# Mutating an antibody Fv against a NUMOD1 domain protein

A lysine stood out at this site, on a loop between two helices, where both antibody chains of the starting design met it. The target was a NUMOD1 domain-containing DNA-binding protein from Mammaliicoccus. All structures and binding effects here were model predictions, and experiments might show otherwise.

Target: MEFNITELNNLLKNYYKSKAEMARSLNISKSHLDKVLKGEGIGVKVIEGLKKECLIHNLEFAELTIPPKLILENQIVKSIEIIDSNNEVLASISSRDIIIKEGLDVLFNY

Starting design: VH: EVKLQESGPSLVKPSQTLSLTCSVTGDTDSSYAWSWIRQFPGNRLEYMGFVNYNGNTKYNPSLKSRISITRDTSKNQYYLDLNSVTTEDTAVYYCANGDLDYWGQGTTVTVSS VL: DIELTQSPATLSVTPGNSVSISCRASQSLESSDGDNELFWYQQKSHESPRLLIKYDDELASGIPSRFSGSGSGTDFTLSINSVETEDLAVYFCQQDLNDLPTFGGGTKLEIK

Numbering is sequential along each chain. Binder residues are labelled VH or VL, and unlabelled ones are the target's. Each mutant was compared with the parent, the best design up to that point.

## VL Glu32 and VL Tyr33

The mutant with glutamate in place of VL Ser32 and tyrosine in place of VL Asp33 was predicted to bind far less avidly than the parent. The serine had only grazed Asn27, but the aspartate had lain against Ser29 and paired with Lys30, a salt bridge tyrosine cannot make. No reliable pose emerged.

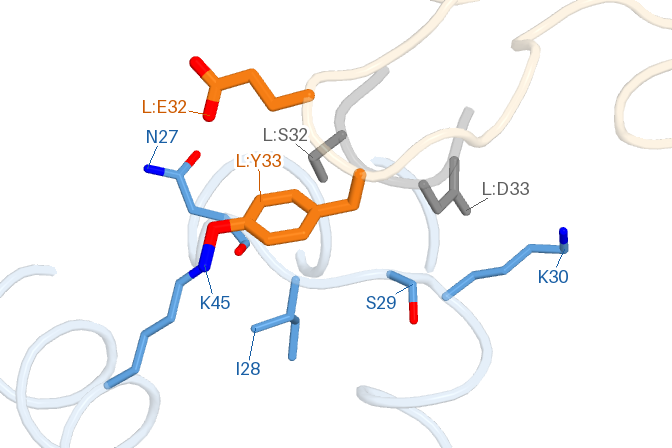
VL Ser32 to glutamate and VL Asp33 to tyrosine near Asn27, Ser29 and Lys30, with old side chains gray, new ones orange and target residues blue. Throughout, dashed lines are the polar contacts of just the one model drawn; a bond that most other predictions lack is treated as absent in the text.

## VH Glu52 and VH Trp53

With glutamate in place of VH Asn52 and tryptophan in place of VH Tyr53, the modelled complex was much less stable. The asparagine had hydrogen-bonded to the backbone of Lys13 and Tyr16, and the tyrosine had rested on Lys13. The mutant's placement was uncertain, but a charged glutamate would be a poor partner for backbone carbonyls.

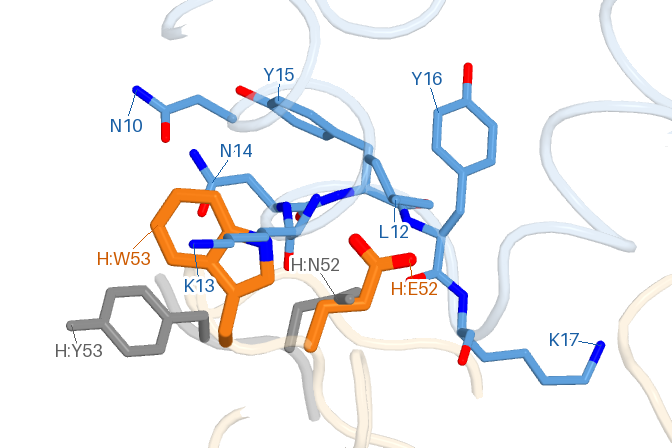
VH Asn52 to glutamate and VH Tyr53 to tryptophan, overlaid on the parent's pose near Lys13 and Tyr16.

## VH Gly33, VH Leu54 and VL Lys96

Given glycine in place of VH Ala33, leucine in place of VH Asn54 and lysine in place of VL Asp96, the predicted grip loosened sharply. The alanine had touched Lys17, the asparagine Asn14, and the aspartate had bridged Lys17 and Arg24. Charge repulsion was a plausible cause, though no trustworthy structure confirmed it.

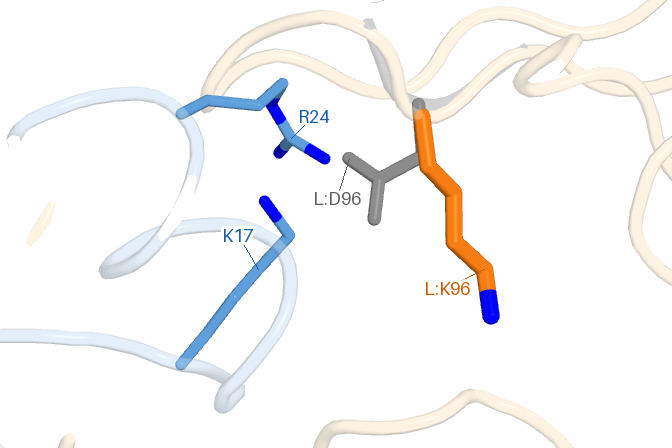
VL Asp96 to lysine, overlaid on the parent's pose near Lys17 and Arg24.

## VH Ala98 and VH Asn99

Engineered into the parent, alanine in place of VH Gly98 and asparagine in place of VH Asp99 greatly loosened predicted binding. Both originals had merely brushed Lys17, and the aspartate Ser18 too. Such light contacts did not explain why the mutant found no settled position.

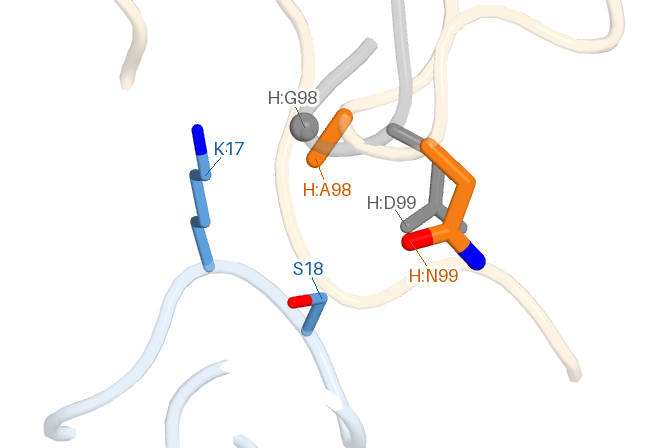
VH Gly98 to alanine and VH Asp99 to asparagine near Lys17 and Ser18.

## VH Val98 and VL Gln37

The mutant carrying valine in place of VH Gly98 and glutamine in place of VL Glu37 was expected to bind much less avidly. Its pose was unresolved. Glutamine lacked the charge that had paired with Arg24 and Lys30, and valine may have crowded the loop near Lys17.

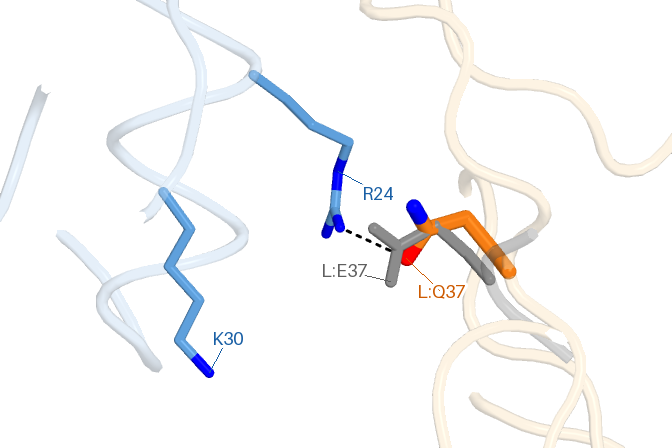
VL Glu37 to glutamine near Arg24 and Lys30.

## VH Lys32, VH Gln98 and VL Val97

Once the binder acquired lysine in place of VH Tyr32, glutamine in place of VH Gly98 and valine in place of VL Leu97, the computed complex was far less stable. The tyrosine had covered Leu12 and Lys13, and the leucine's backbone had bonded to Arg24. No dependable pose formed, perhaps partly because another lysine suited this basic surface poorly.

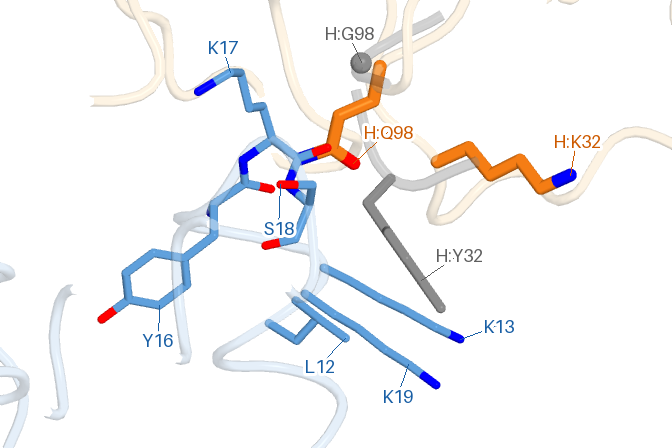
VH Tyr32 to lysine and VH Gly98 to glutamine, overlaid on the parent's pose near Leu12, Lys13 and Lys17.

## VH Phe98, VL Glu35 and VL Trp96

With phenylalanine in place of VH Gly98, glutamate in place of VL Asp35 and tryptophan in place of VL Asp96, the modelled grip loosened greatly. Glutamate kept the charge that had engaged Lys30, but tryptophan could not replace the salt bridges to Lys17 and Arg24. The docking was too uncertain to locate either new ring.

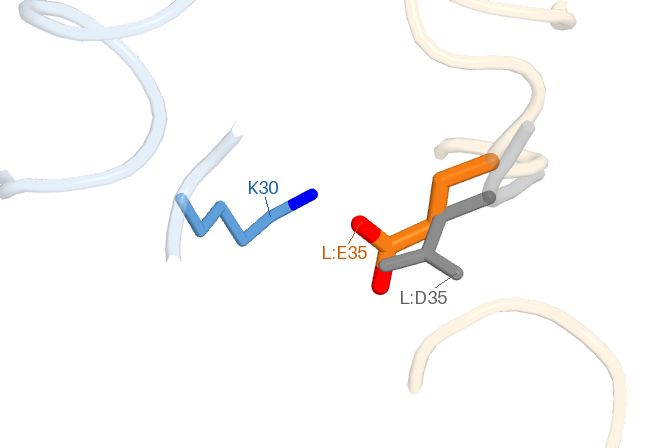
VL Asp35 to glutamate, overlaid on the parent's pose near Lys30.

## VH Ser33, VL Trp33 and VL Asn96

Introducing serine in place of VH Ala33, tryptophan in place of VL Asp33 and asparagine in place of VL Asp96 severely weakened predicted binding. The mutations removed acids that had paired with Lys17, Arg24 and Lys30, which may explain the lack of a convincing pose.

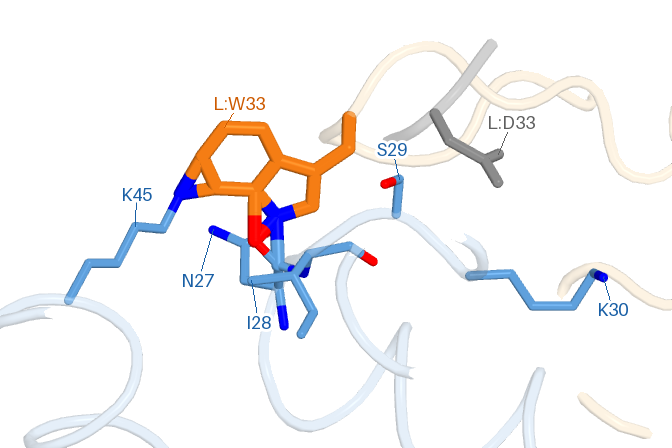
VL Asp33 to tryptophan near Ser29 and Lys30.

## VH Met32 and VH Asp53

The mutant with methionine in place of VH Tyr32 and aspartate in place of VH Tyr53 was predicted to bind far less avidly. Both tyrosines had leaned on Lys13, so losing their flat surfaces may have mattered. The new side chains could not be placed reliably.

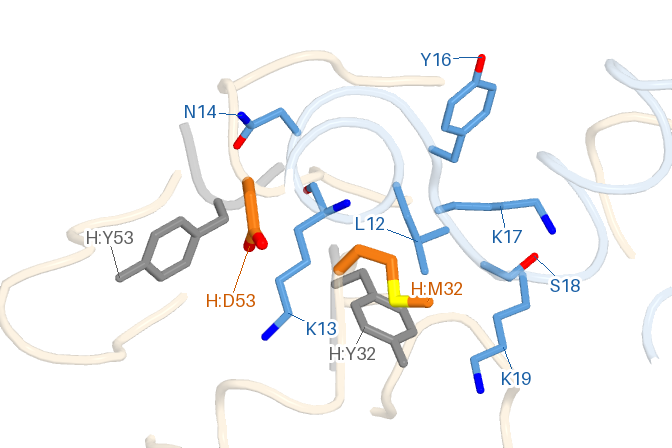
VH Tyr32 to methionine and VH Tyr53 to aspartate near Leu12 and Lys13.

## VH Ile53, VH Met99 and VL Asp37

With isoleucine in place of VH Tyr53, methionine in place of VH Asp99 and aspartate in place of VL Glu37, the modelled complex was less stable. A ring was removed beside Lys13 and a charge near Lys17, while the acid facing Arg24 and Lys30 was shortened. The doubtful pose left the cause open.

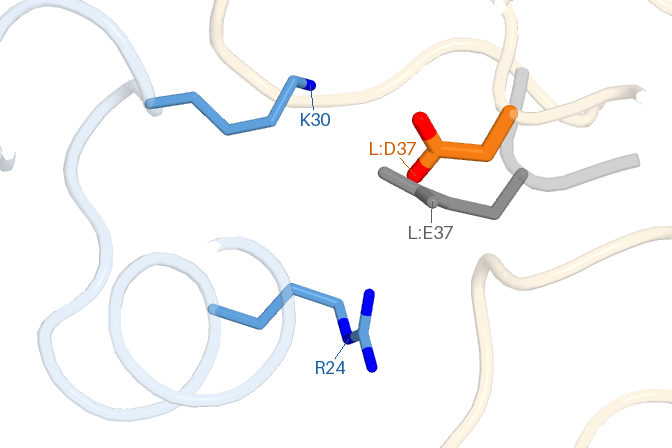
VL Glu37 to aspartate near Arg24 and Lys30.

## VH Ser32, VH Tyr50 and VL Glu97

Given serine in place of VH Tyr32, tyrosine in place of VH Phe50 and glutamate in place of VL Leu97, the predicted grip loosened. Serine offered less surface to Leu12 and Lys13, and the ring that had met Lys17 gained a hydroxyl. No clear binding mode showed which mattered.

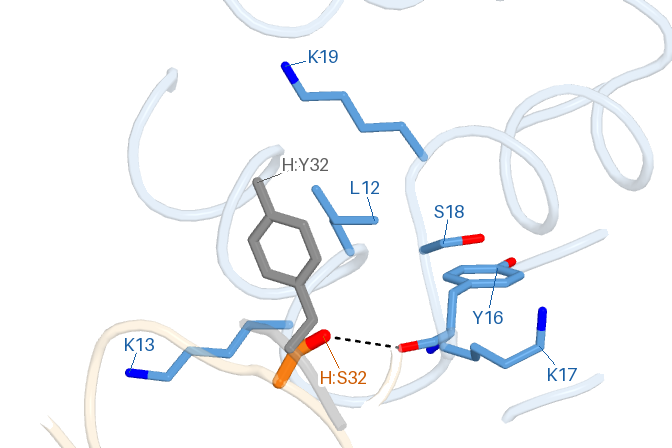
VH Tyr32 to serine near Leu12 and Lys13.

## VH Gln54, VL Thr33 and VL Glu35

Engineered into the parent, glutamine in place of VH Asn54, threonine in place of VL Asp33 and glutamate in place of VL Asp35 greatly loosened computed binding. The amide beside Asn14 grew longer, and of two acids paired with Lys30, one was removed and one lengthened. The resulting arrangement was uncertain.

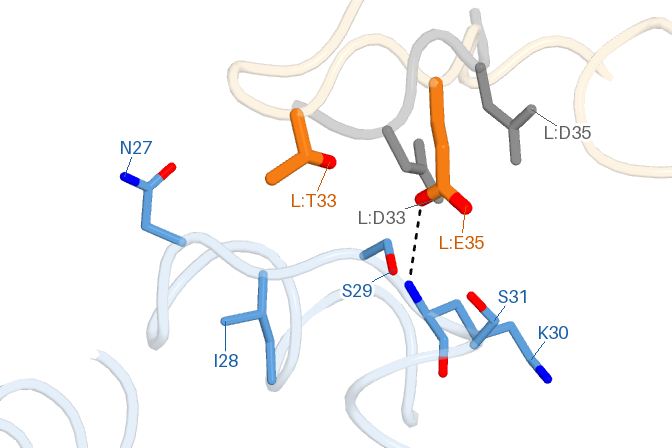
VL Asp33 to threonine and VL Asp35 to glutamate near Ser29 and Lys30.

## VH Thr52 and VL Tyr37

The mutant with threonine in place of VH Asn52 and tyrosine in place of VL Glu37 was predicted to bind far more avidly, and became the parent. Threonine bonded to the backbone of Asn14 rather than Lys13 and Tyr16, and still touched Asn14 and Tyr15. Tyrosine gave up the salt bridges to Arg24 and Lys30, instead lying against Ala20 and Arg24 and bonding to their backbone. VL Asp33 also traded its Lys30 bridge for contacts with Ile28 and the Ser29 backbone.

A close fit against the helix may have been worth more than exposed charge pairs, although neither mutation was tested alone.

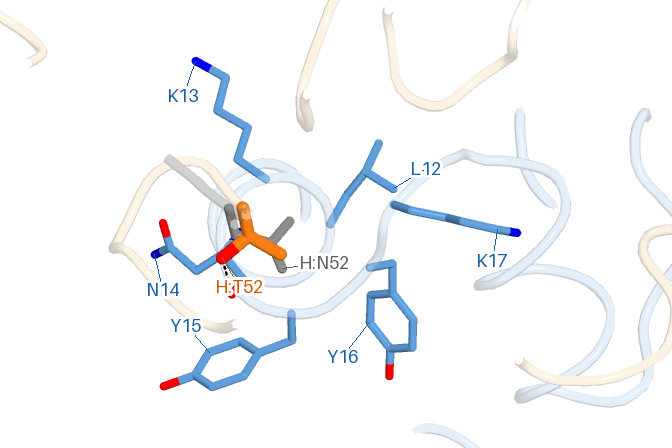
VH Asn52 to threonine near Lys13, Asn14, Tyr15 and Tyr16.

## VH Trp50, VH Tyr99 and VL Arg32

With tryptophan in place of VH Phe50, tyrosine in place of VH Asp99 and arginine in place of VL Ser32, the computed complex was much less stable. The phenylalanine had flanked Lys17, the aspartate had skimmed Lys17 to Lys19, and the serine had bonded to Asn27. All three replacements were larger, so crowding may have prevented a well-defined pose.

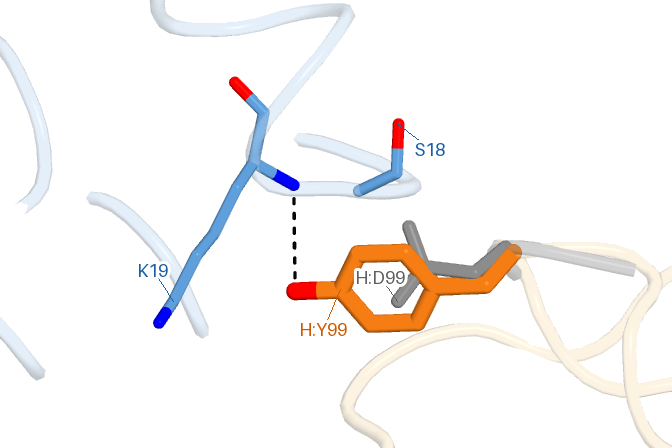
VH Asp99 to tyrosine near Ser18 and Lys19.

## VH Tyr29 and VL Glu96

Given tyrosine in place of VH Asp29 and glutamate in place of VL Asp96, the modelled grip loosened. VH position 29 made no lasting contact in either form. Glutamate kept the Lys17 salt bridge and the backbone bond to Arg24, and reached Ser18 and Ala20, but lost the Arg24 salt bridge. VH Asn56 also left Tyr15, while new bonds formed to Asn14 and Lys17. These mixed changes did not clearly explain the decline.

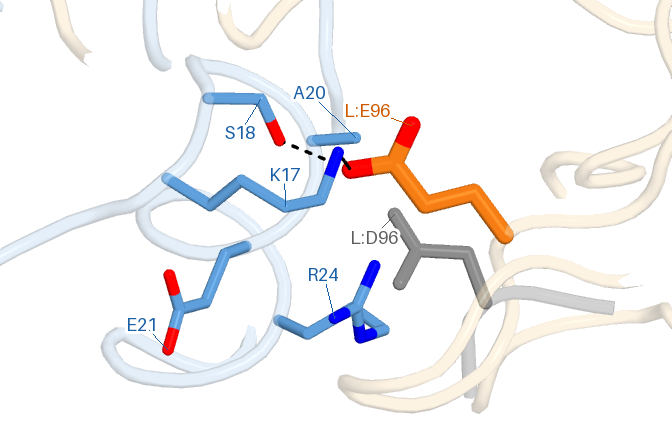
VL Asp96 to glutamate near Lys17, Ser18, Ala20 and Arg24.

## VH Asn52, VL Tyr97 and VL Asp98

Introducing asparagine in place of VH Thr52, tyrosine in place of VL Leu97 and aspartate in place of VL Asn98 sharply loosened predicted binding. The restored asparagine held Asn14 but not Tyr15, while both VL positions met Arg24 as before. VH Tyr53 lost its backbone bond to Lys13 and VL Pro101 left Lys17. A salt bridge from VH Lys58 to Glu21 apparently did not compensate.

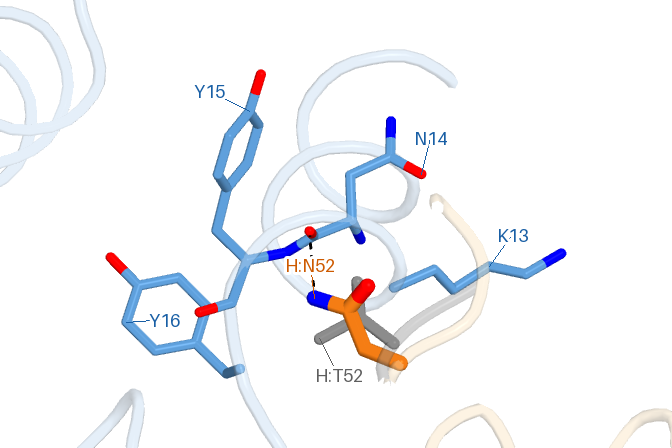
VH Thr52 to asparagine near Asn14 and Tyr15.

## VL Asp31 and VL Glu96

The mutant with aspartate in place of VL Ser31 and glutamate in place of VL Asp96 was expected to bind far less avidly. The new aspartate just reached Ile28, where serine had made no steady contact. Glutamate engaged Lys17 and Ser18, but both links to Arg24 disappeared, possibly contributing to the drop. VH Asn56 again left Tyr15.

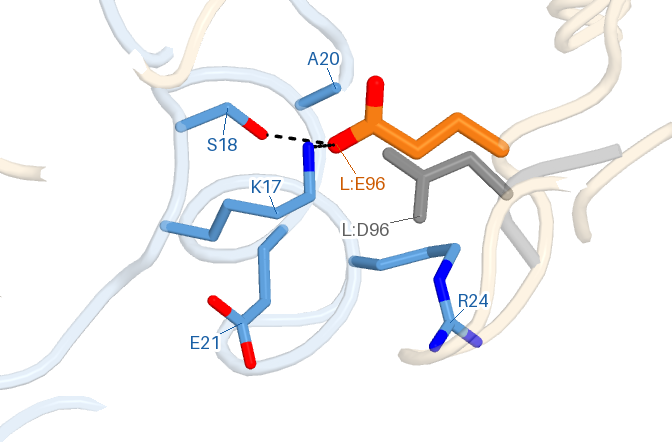
VL Asp96 to glutamate near Lys17, Ser18 and Arg24.

## VH Asp54, VH Arg56 and VL Glu96

With aspartate in place of VH Asn54, arginine in place of VH Asn56 and glutamate in place of VL Asp96, the predicted complex was more stable, and the mutant was kept. The aspartate added a backbone bond to Asn14 and rested on Tyr15. Arginine bonded to the Tyr15 backbone rather than that of Asn14, and reached far enough to pair with Glu21. Glutamate again lost the Arg24 salt bridge, but held Lys17, Ser18 and Ala20 and kept the backbone bond to Arg24.

VH Ser31 gained bonds to the Tyr16 and Lys17 backbone, while VH Thr52 left Asn14 and VH Tyr32 left Leu12. Since VL Glu96 had also appeared in two poorer mutants, the gain probably depended on the VH pair, though nothing isolated it.

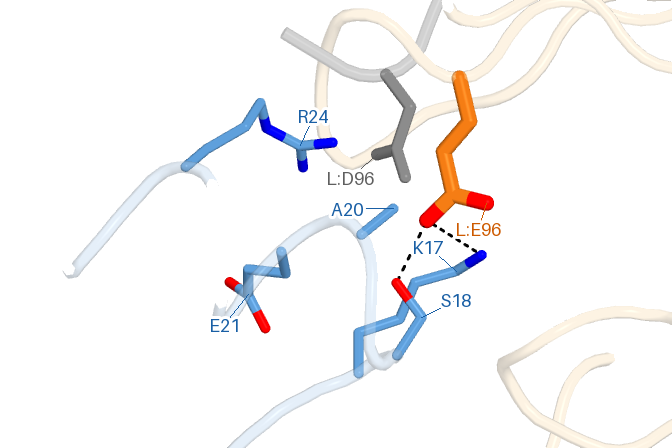
VL Asp96 to glutamate near Lys17, Ser18, Ala20 and Arg24.

## The final design and what the target wanted

This last mutant was the best overall, with a confidently modelled interface and far better predicted binding than the start. It carried VH Thr52, VH Asp54, VH Arg56, VL Tyr37 and VL Glu96.

Final design: VH: EVKLQESGPSLVKPSQTLSLTCSVTGDTDSSYAWSWIRQFPGNRLEYMGFVTYDGRTKYNPSLKSRISITRDTSKNQYYLDLNSVTTEDTAVYYCANGDLDYWGQGTTVTVSS VL: DIELTQSPATLSVTPGNSVSISCRASQSLESSDGDNYLFWYQQKSHESPRLLIKYDDELASGIPSRFSGSGSGTDFTLSINSVETEDLAVYFCQQELNDLPTFGGGTKLEIK

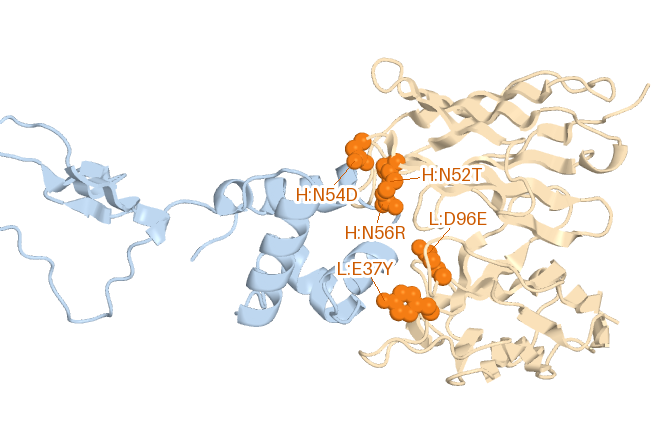
The whole final complex, with the target pale blue, the binder pale orange and side chains that differ from the start as orange spheres.

The predictions favored enclosing Lys17 with an acid at VL position 96 and the nonpolar VH Ala33, VH Phe50 and VL Pro101. They favored aromatic rings against Lys13 and Asn14 (VH Tyr32, VH Tyr53), Ala20 and Arg24 (VL Tyr37), and Lys30 (VL Tyr55). Glu21 suited the long, basic VH Arg56, and Lys30 the acidic VL Glu58. Small polar residues such as VH Ser31, VH Asp54, VL Asp33 and VL Asp35 bonded to the exposed target backbone.

Because mutations always came in groups, the cautions were tentative. The predictions disfavored mutants that removed the acid at VL position 96, gave VH Gly98 a side chain, or replaced VH Tyr32, VH Tyr53 or VL Asp33. Two like-charge pairings remained untested: VL Lys54 near Lys30, and VL Asp99 near Glu21.